Variants of a minibinder against a bacterial Prevent-host-death protein

The target is a bacterial Prevent-host-death protein, a member of a family of antitoxins. Its binding site runs along two helices and the loop between them, where hydrophobic side chains lie among charged ones.

Target sequence: MTHLPANELKTKGIAAIEAALEHSPEAIVTVRGKDRFVVMEIEHYHYLRECELEAALSETEADLANGRVSRDSPEEHMKRIKARI

Starting sequence of the 94-residue minibinder: SKTVKEKAEELVEEVQKYIDENDLTDEDKTVLRMLGQASKTLIIDANEEHGVTDGALLVDLVLSMIIKHIKPSGVNYEKPLKIMFMLLKKVFLN

This is the structural model for those sequences.
Amino acid sequence: MTHLPANELKTKGIAAIEAALEHSPEAIVTVRGKDRFVVMEIEHYHYLRECELEAALSETEADLANGRVSRDSPEEHMKRIKARI
Amino acid sequence: SKTVKEKAEELVEEVQKYIDENDLTDEDKTVLRMLGQASKTLIIDANEEHGVTDGALLVDLVLSMIIKHIKPSGVNYEKPLKIMFMLLKKVFLN
């Protein structure tokens, strides 16, 4: 895991991020030696979101296979989702 | 009358049409395309592997998948979620 001190980001700007990501898909921004942020290219971020969605898909298919399905209308389900976001 | 697979394919086409016809951020477009493809896969699997044909159940399965995926922030997904629900209703619930 590549570490990027915040001072290097301050002094070199985006070039510091580009250098940190040259050999690693993610870099840890450290502030006073403490891990504080992760930086990555937007394409890698989207890949991670896609992996999470594939996991959600697999869990939903497993729920269906085991009879764990809702009897609510789609509108009622959407209401519950909206309350959580 | 369309098959479940044909409707799943239509859903992806409707997502792309919406993207083409509306002024969306690059992130919203990316999320919508991703949700559309995952929804198509889930719908086809539900139909072919489990015999599901009921449109309301298919829509509910997609919503269940999306809620499992939305964590922790709902703000970035709120608009794509509303659009997906509208398109799912159009294709599966008329």
């Amino acid at each position: 895991m590549t570490h990027l001190p915040a001072n290097e980001l301050k002094t070199k700007g985006i070039a510091a991020i580009e250098a940190a990501l040259e050999h690693s898909p993610e870099a840890i921004v450290t502030v006073r030696g403490k891990d504080r942020f992760v930086v990555m290219e937007i394409e890698h971020y989207h890949y991670l979101r896609e992996c999470e969605l594939e996991a959600a898909l697999s869990e939903t298919e497993a729920d269906l296979a085991n009879g764990r399905v809702s009897r609510d209308s789609p509108e009622e389900h959407m209401k519950r989702i909206k309350a959580r976001i | 009358s369309k098959t479940v697979k044909e409707k799943a394919e239509e859903l992806v086409e409707e997502v792309q049409k919406y993207i083409d016809e509306n002024d969306l951020t690059d992130e919203d477009k990316t999320v919508l395309r991703m949700l559309g493809q995952a929804s198509k896969t889930l719908i086809i699997d539900a139909n072919e592997e489990h015999g599901v044909t009921d449109g309301a159940l298919l829509v509910d399965l997609v919503l269940s998948m999306i809620i499992k995926h939305i964590k922790p922030s709902g703000v970035n997904y709120e608009k794509p979620l509303k659009i997906m629900f509208m398109l799912l209703k159009k294709v599966f619930l008329n």

All structures and binding effects described here come from computation, and none has been measured. Each mutant is compared with the parent sequence, meaning the best design so far. Edits are always in the binder and are carried forward only where stated.

The first mutant changes Ala38 to Ile and Leu63 to Phe, and its predicted affinity is far lower. In helix 2, Ile38 keeps the alanine's contact with target Leu53 and adds target Glu54 and Leu57. In helix 3, Phe63 keeps target His77 and Ile81 but loses target Pro74 and Met78. Binder Ala56, Met65 and His69 also lose contacts. The extra bulk may push the helices apart, though neither edit is tested alone.

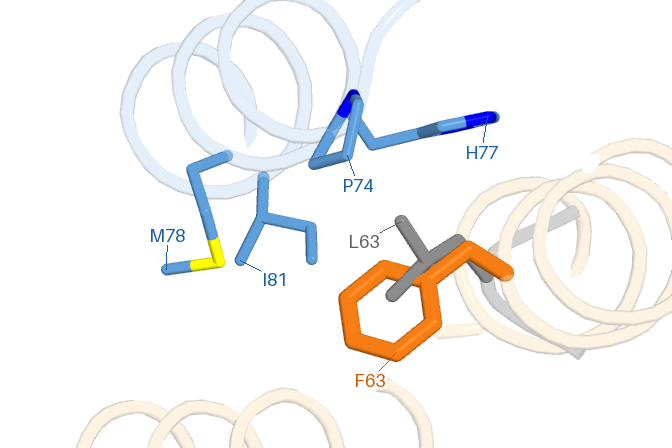
Leu63 to Phe beside target Pro74, His77, Met78 and Ile81, with the old side chain gray, the new one orange and target residues blue. Each close-up shows one of several predicted models, with close polar atoms joined by dashes; the discussion ignores those that don't recur across predictions.

With Met34 to Arg and Leu42 to Ile, both in helix 2, predicted affinity falls sharply. In the parent sequence, Met34 lies against target Arg49, Glu50 and Leu53, and Leu42 meets target Thr60. The mutant cannot be placed reliably on the target. A positive charge near target Arg49 or a beta-branched residue in the helix could be responsible.

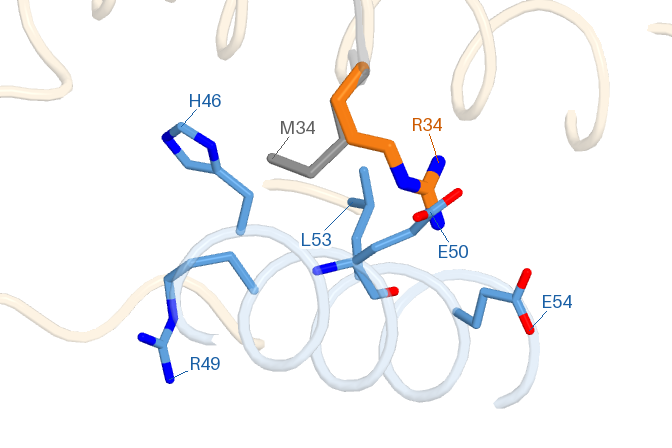
Met34 to Arg, overlaid on the parent's pose, near target Arg49, Glu50 and Leu53.

Changing Ile67 to Leu in helix 3 leaves predicted affinity about the same. Both side chains rest against target Ile81 and Arg84, so one isomer seems to stand in for the other. A new contact between binder Leu81 and target Ile81 brings no evident benefit.

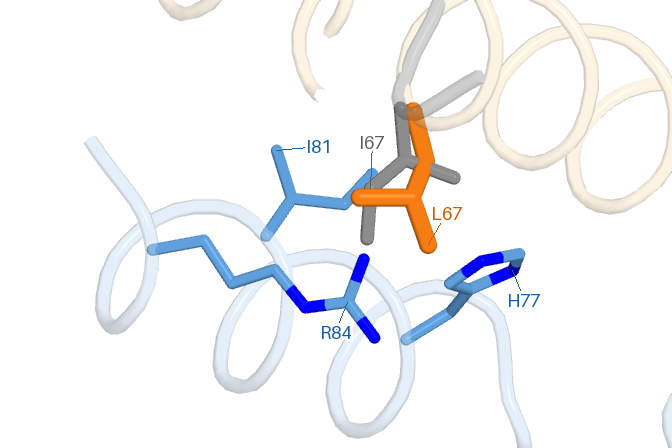
Ile67 to Leu with target His77, Ile81 and Arg84.

Ala38 to Leu with Leu42 to Ser gives a much lower computed affinity. The original residues touch target Leu53 and Thr60 respectively, and no dependable complex emerges for the mutant. Leucine may crowd the space that alanine fills, while serine may take away useful hydrophobic surface.

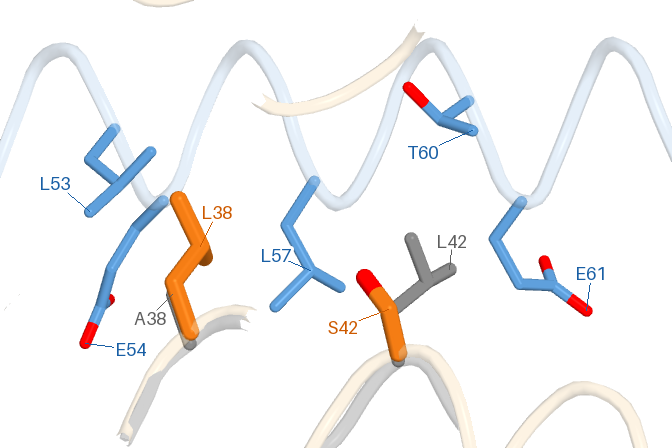
Ala38 to Leu and Leu42 to Ser, superimposed on the parent's pose, with target Leu53, Leu57 and Thr60.

For Ile67 to Val and His69 to Phe, both in helix 3, predicted affinity is higher. Val67 keeps target Ile81 but no longer reaches target Arg84. Phe69 sits against target Arg49, Glu52 and Leu53 as histidine does, without the hydrogen bond to that leucine's backbone. Binder Tyr77 now touches and hydrogen-bonds to target Arg49, while binder Leu63 loses target Ile81. A nonpolar ring plausibly suits target Leu53 and the aliphatic stems of its charged neighbours, but the credit belongs to the pair. Both edits enter the parent sequence.

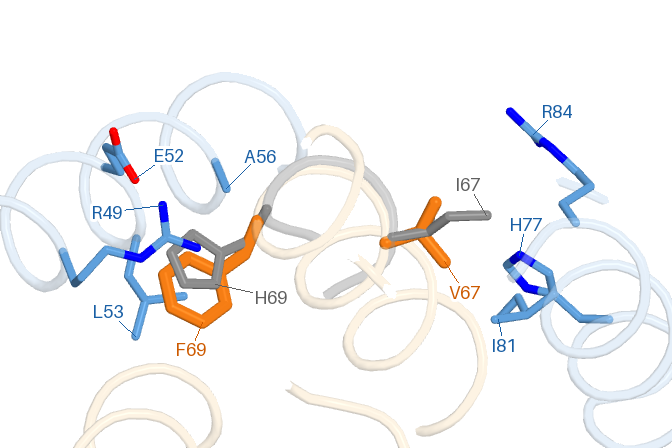
His69 to Phe and Ile67 to Val with target Arg49, Glu52, Leu53, Ile81 and Arg84.

A mutant carrying Asp45 to Glu and Ser64 to Thr shows little change in predicted affinity. Asp45 in helix 2 lies against the like-charged target Glu61, whereas Glu45 only grazes target Leu57 and Glu61. In helix 3, Thr64 firms up the serine's marginal contact with target Thr60. Binder His50 gains a hydrogen bond to target Glu61, and binder Lys68 a salt bridge to target Glu59. The contacts do not explain why these gains bring no advantage.

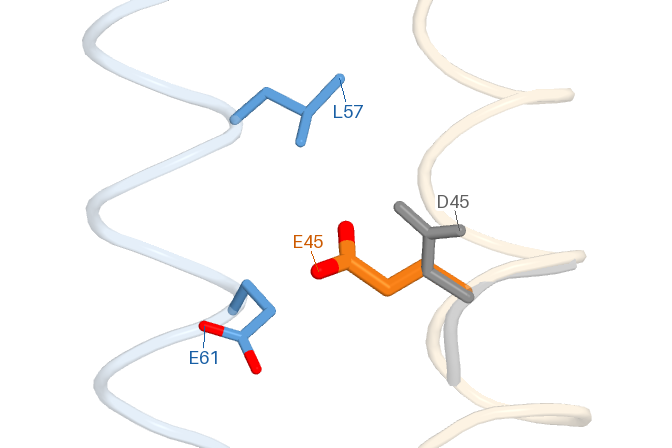
Asp45 to Glu next to target Leu57 and Glu61.

Met34 to Gln together with Ala56 to Ser has essentially no effect on predicted affinity. Gln34 trades the methionine's packing against target Arg49, Glu50 and Leu53 for a hydrogen bond to the backbone of target His46, which may compensate. Ser56 in helix 3 touches target Pro74 just as alanine does.

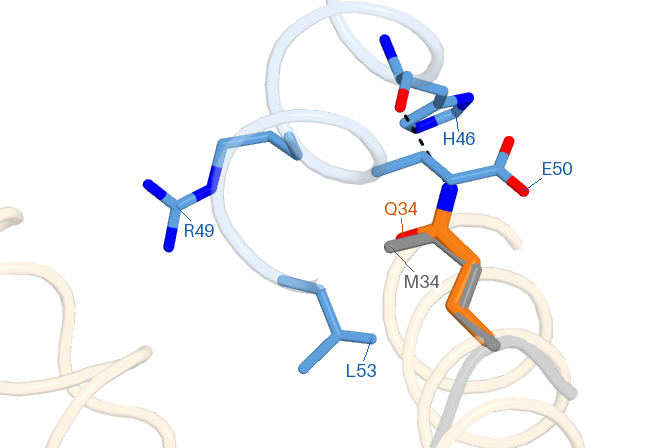
Met34 to Gln among target His46, Arg49, Glu50 and Leu53.

When Asp45 to Glu is paired with Ala56 to Met, modelled affinity again holds level. Here Glu45 stays against target Glu61, preserving the clash of charges. Met56 keeps the alanine's contact with target Pro74 and adds target Ser73, so the position appears to tolerate a longer side chain.

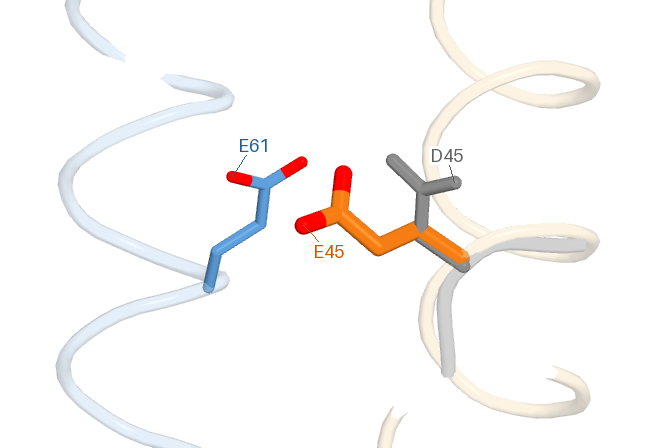
Asp45 to Glu facing target Glu61.

The single edit Asp60 to Asn, in helix 3, yields a higher predicted affinity. Aspartate touches and hydrogen-bonds to target His77. Asparagine keeps both interactions, adds a hydrogen bond to the backbone of target Asp72, and lies against target Ser70 and Pro74. Its amide can donate a hydrogen bond where a carboxylate cannot, which probably suits this loop. Nearby packing shifts too, with binder Leu57 now reaching target Val69. Asn60 joins the parent sequence.

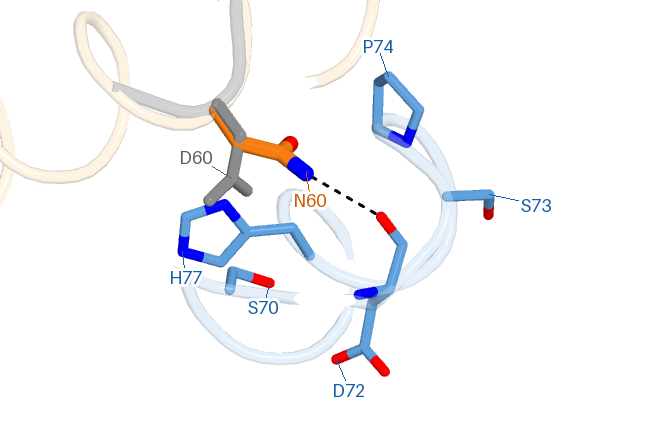
Asp60 to Asn with target Ser70, Asp72, Pro74 and His77.

After the edit Asp45 to Arg, predicted affinity stays about where it was. Arginine rests against target Glu61 and replaces a like-charge pairing with a salt bridge. The contacts alone would suggest a gain, but the bridge may be worth little in competition with water.

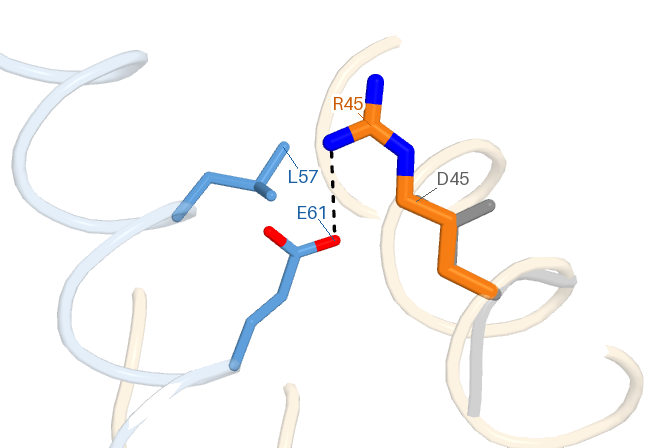
Asp45 to Arg beside target Leu57 and Glu61.

Combining Leu42 to Lys with Leu63 to Arg makes predicted affinity far lower. In the parent sequence, Leu42 meets target Thr60, and Leu63 meets target Met78 and Ile81. The mutant has no trustworthy bound structure. Burying charges where leucines sit is a likely cost, though the two edits cannot be separated.

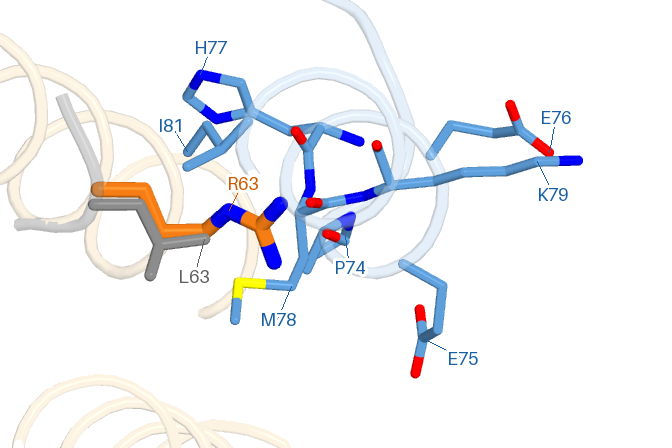
Leu63 to Arg, placed on the parent's pose, near target Pro74, His77, Met78 and Ile81.

With Leu57 to Val and Leu81 to Ser, computed affinity is lower. The shorter Val57 in helix 3 loses target Val69. In helix 4, Ser81 touches target Ile81 in place of the leucine's partner, target Met78. Other contacts rearrange, and binder Val52, Ala56 and Asn60 each lose one. Reduced hydrophobic cover of target Met78 may contribute.

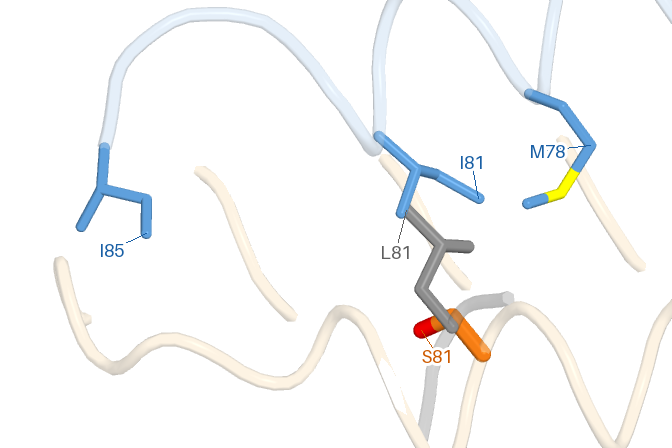
Leu81 to Ser with target Met78, Ile81 and Ile85.

Leu57 to Pro on its own leaves predicted affinity roughly unchanged. Proline also gives up target Val69, so that contact appears dispensable. This points to Ser81 as the likelier cause of the previous decline, without proving it.

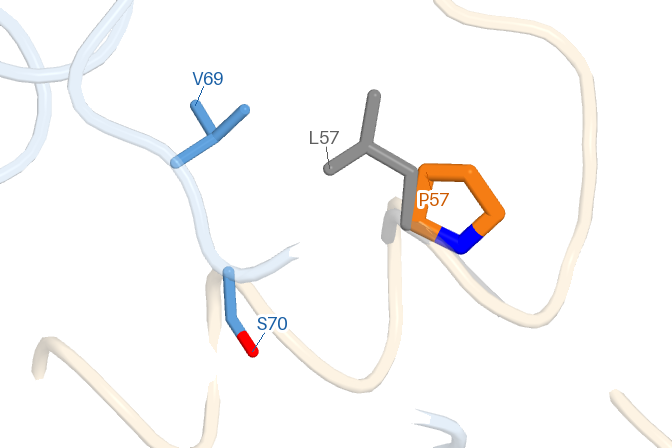
Leu57 to Pro near target Val69 and Ser70.

The mutant with Ser64 to Pro and Phe85 to Met has a lower predicted affinity. Pro64 presses against target His77, which serine only brushes. In helix 4, Phe85 covers target Pro74, Glu75 and Met78, whereas Met85 shifts to target Met78, Ile81 and Lys82. Binder Val52, Met65 and Leu81 lose contacts as well. Either a proline distorting the middle of helix 3 or the missing aromatic ring could account for the result.

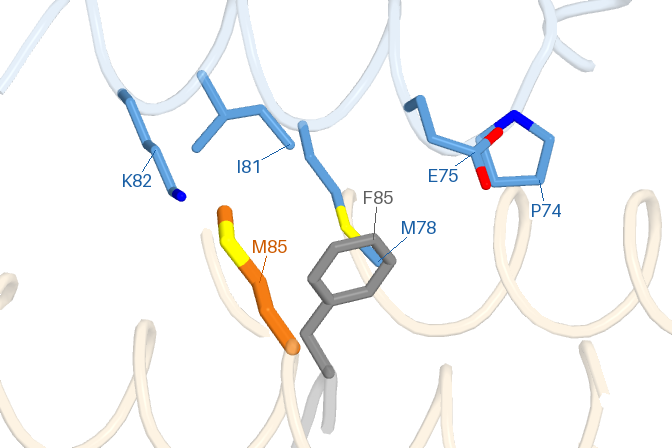
Phe85 to Met with target Pro74, Glu75, Met78, Ile81 and Lys82.

Thr30 to Val, in helix 2, makes no appreciable difference to predicted affinity. The two similarly shaped side chains both lean on target His46, suggesting that the hydroxyl is unnecessary. Binder Leu63 loses target Met78 at no apparent cost.

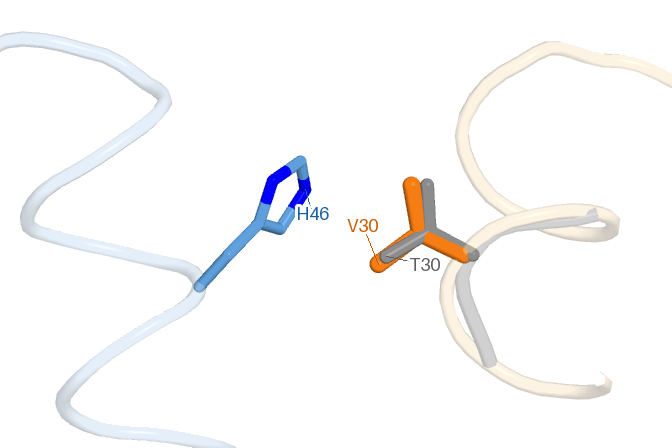
Thr30 to Val beside target His46.

For Val59 to Ile and Leu63 to Arg, both in helix 3, expected affinity is much lower. Val59 touches target Pro74, and Leu63 touches target Met78 and Ile81, but neither replacement holds a consistent contact. Binder Val52, Ala56 and Leu57 come away from the target too. Both mutants containing Arg63 fare very poorly, which suggests that a charge is unwelcome in this hydrophobic patch, although each carries a second edit.

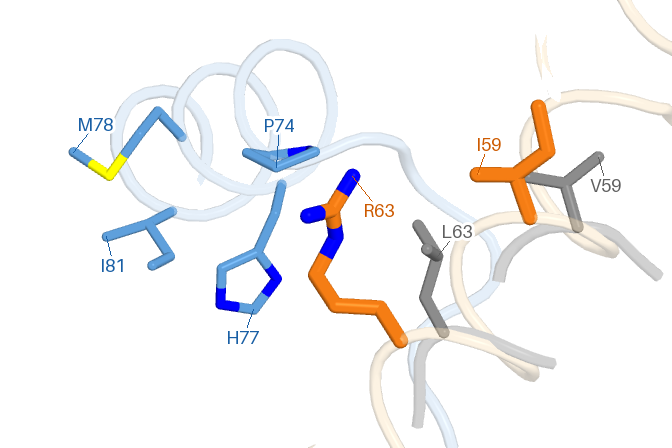
Leu63 to Arg and Val59 to Ile with target Pro74, His77, Met78 and Ile81.

Changing Val67 to Asp and Pro72 to Ile gives a higher predicted affinity. Asp67 retains the valine's contact with target Ile81 and forms a salt bridge with target Arg84. Near the end of helix 3, where proline has no lasting contact, Ile72 settles against target Glu52, Ala55 and Ala56. Binder Ile70 also gains target Ile85. The charge pairing and the added hydrophobic surface may both help, and both edits pass into the parent sequence.

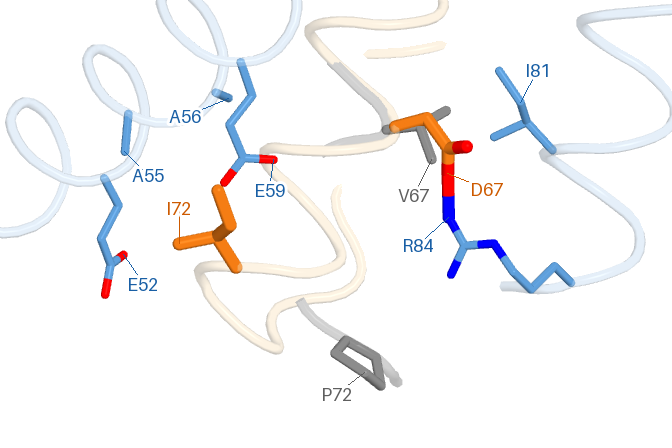
Pro72 to Ile and Val67 to Asp, with the previous binder overlaid on the new pose, near target Glu52, Ala55, Ala56, Ile81 and Arg84.

With Phe69 to Tyr and Lys82 to Ile, predicted affinity is similar to that of the parent sequence. Tyr69 keeps target Glu52 and Leu53 and exchanges packing against target Arg49 for a hydrogen bond to its backbone. Binder Tyr77 loses its hold on that arginine, perhaps offsetting the new bond. Ile82 in helix 4 touches target Met78, as lysine does.

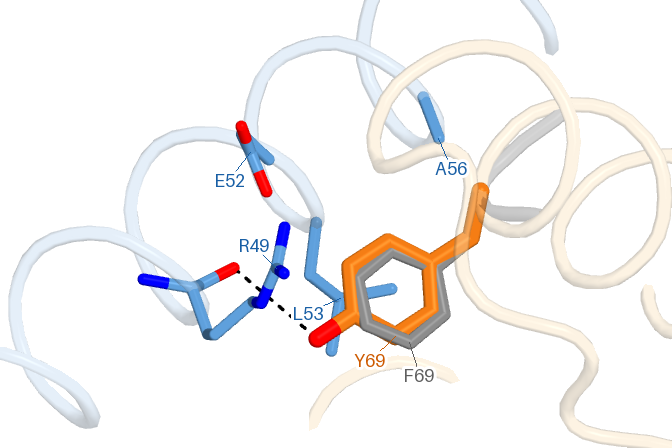
Phe69 to Tyr among target Arg49, Glu52, Leu53 and Ala56.

Lys71 to Arg and Ser73 to Thr, at the end of helix 3, leave modelled affinity steady. Arg71 remains a positive charge against target Arg84. Thr73 keeps the contact with target Arg49 and adds target Glu52, but lacks the serine's backbone hydrogen bond to the arginine. These conservative exchanges seem to balance out.

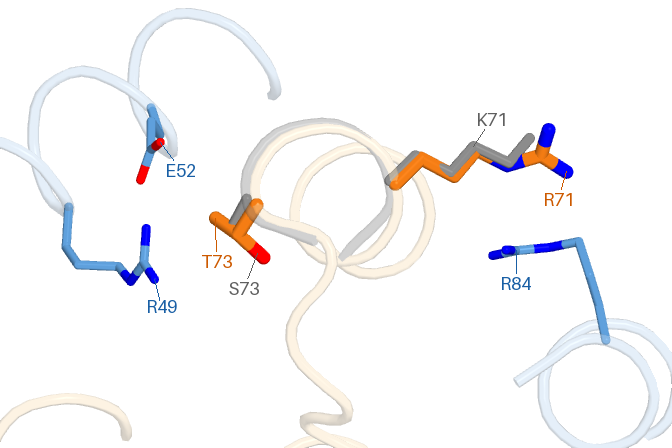
Ser73 to Thr and Lys71 to Arg with target Arg49, Glu52 and Arg84.

The best design overall differs from the start by Asp60 to Asn, Ile67 to Asp, His69 to Phe and Pro72 to Ile. Its predicted affinity is far higher than that of the starting sequence, and its interface is modelled with confidence.

Final binder sequence: SKTVKEKAEELVEEVQKYIDENDLTDEDKTVLRMLGQASKTLIIDANEEHGVTDGALLVNLVLSMIDKFIKISGVNYEKPLKIMFMLLKKVFLN

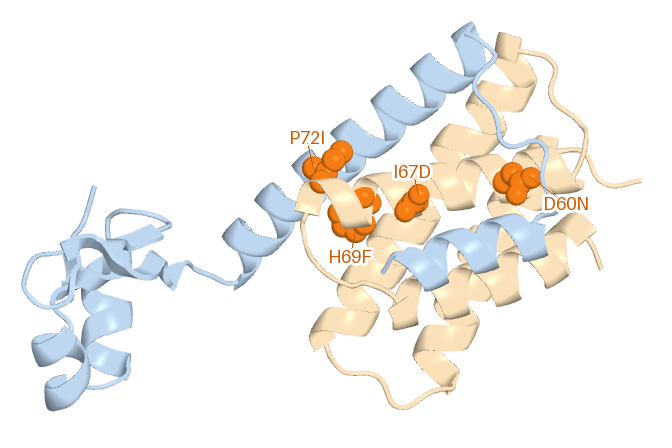
The whole final complex, with the target pale blue, the binder pale orange and the side chains that differ from the start as orange spheres.

Against this target, the predictions favor a hydrophobic interface centred on binder helix 3 and flanked by helices 2 and 4. Binder Ala38, Leu42 and Met65 cover the stretch around target Leu53, Leu57 and Thr60, while binder Leu63, Leu81 and Phe85 cover target Pro74, Met78 and Ile81. The clearest single preference is a neutral amide at binder position 60, able to hydrogen-bond to both target His77 and the backbone of target Asp72. An aromatic ring at binder position 69, a branched hydrophobic side chain at 72 and an acid at 67 facing target Arg84 are also favored, though the evidence for each comes from paired edits.

Binder positions 30, 45, 56 and 57 tolerate substitution, as do 71, 73 and 82, and an extra contact there need not raise predicted affinity. The changes to avoid, all inferred from double mutants, are added bulk at binder position 38, replacement of the leucines at 42 and 63, arginine at 34, proline at 64, and loss of the leucine at 81 or the aromatic ring at 85.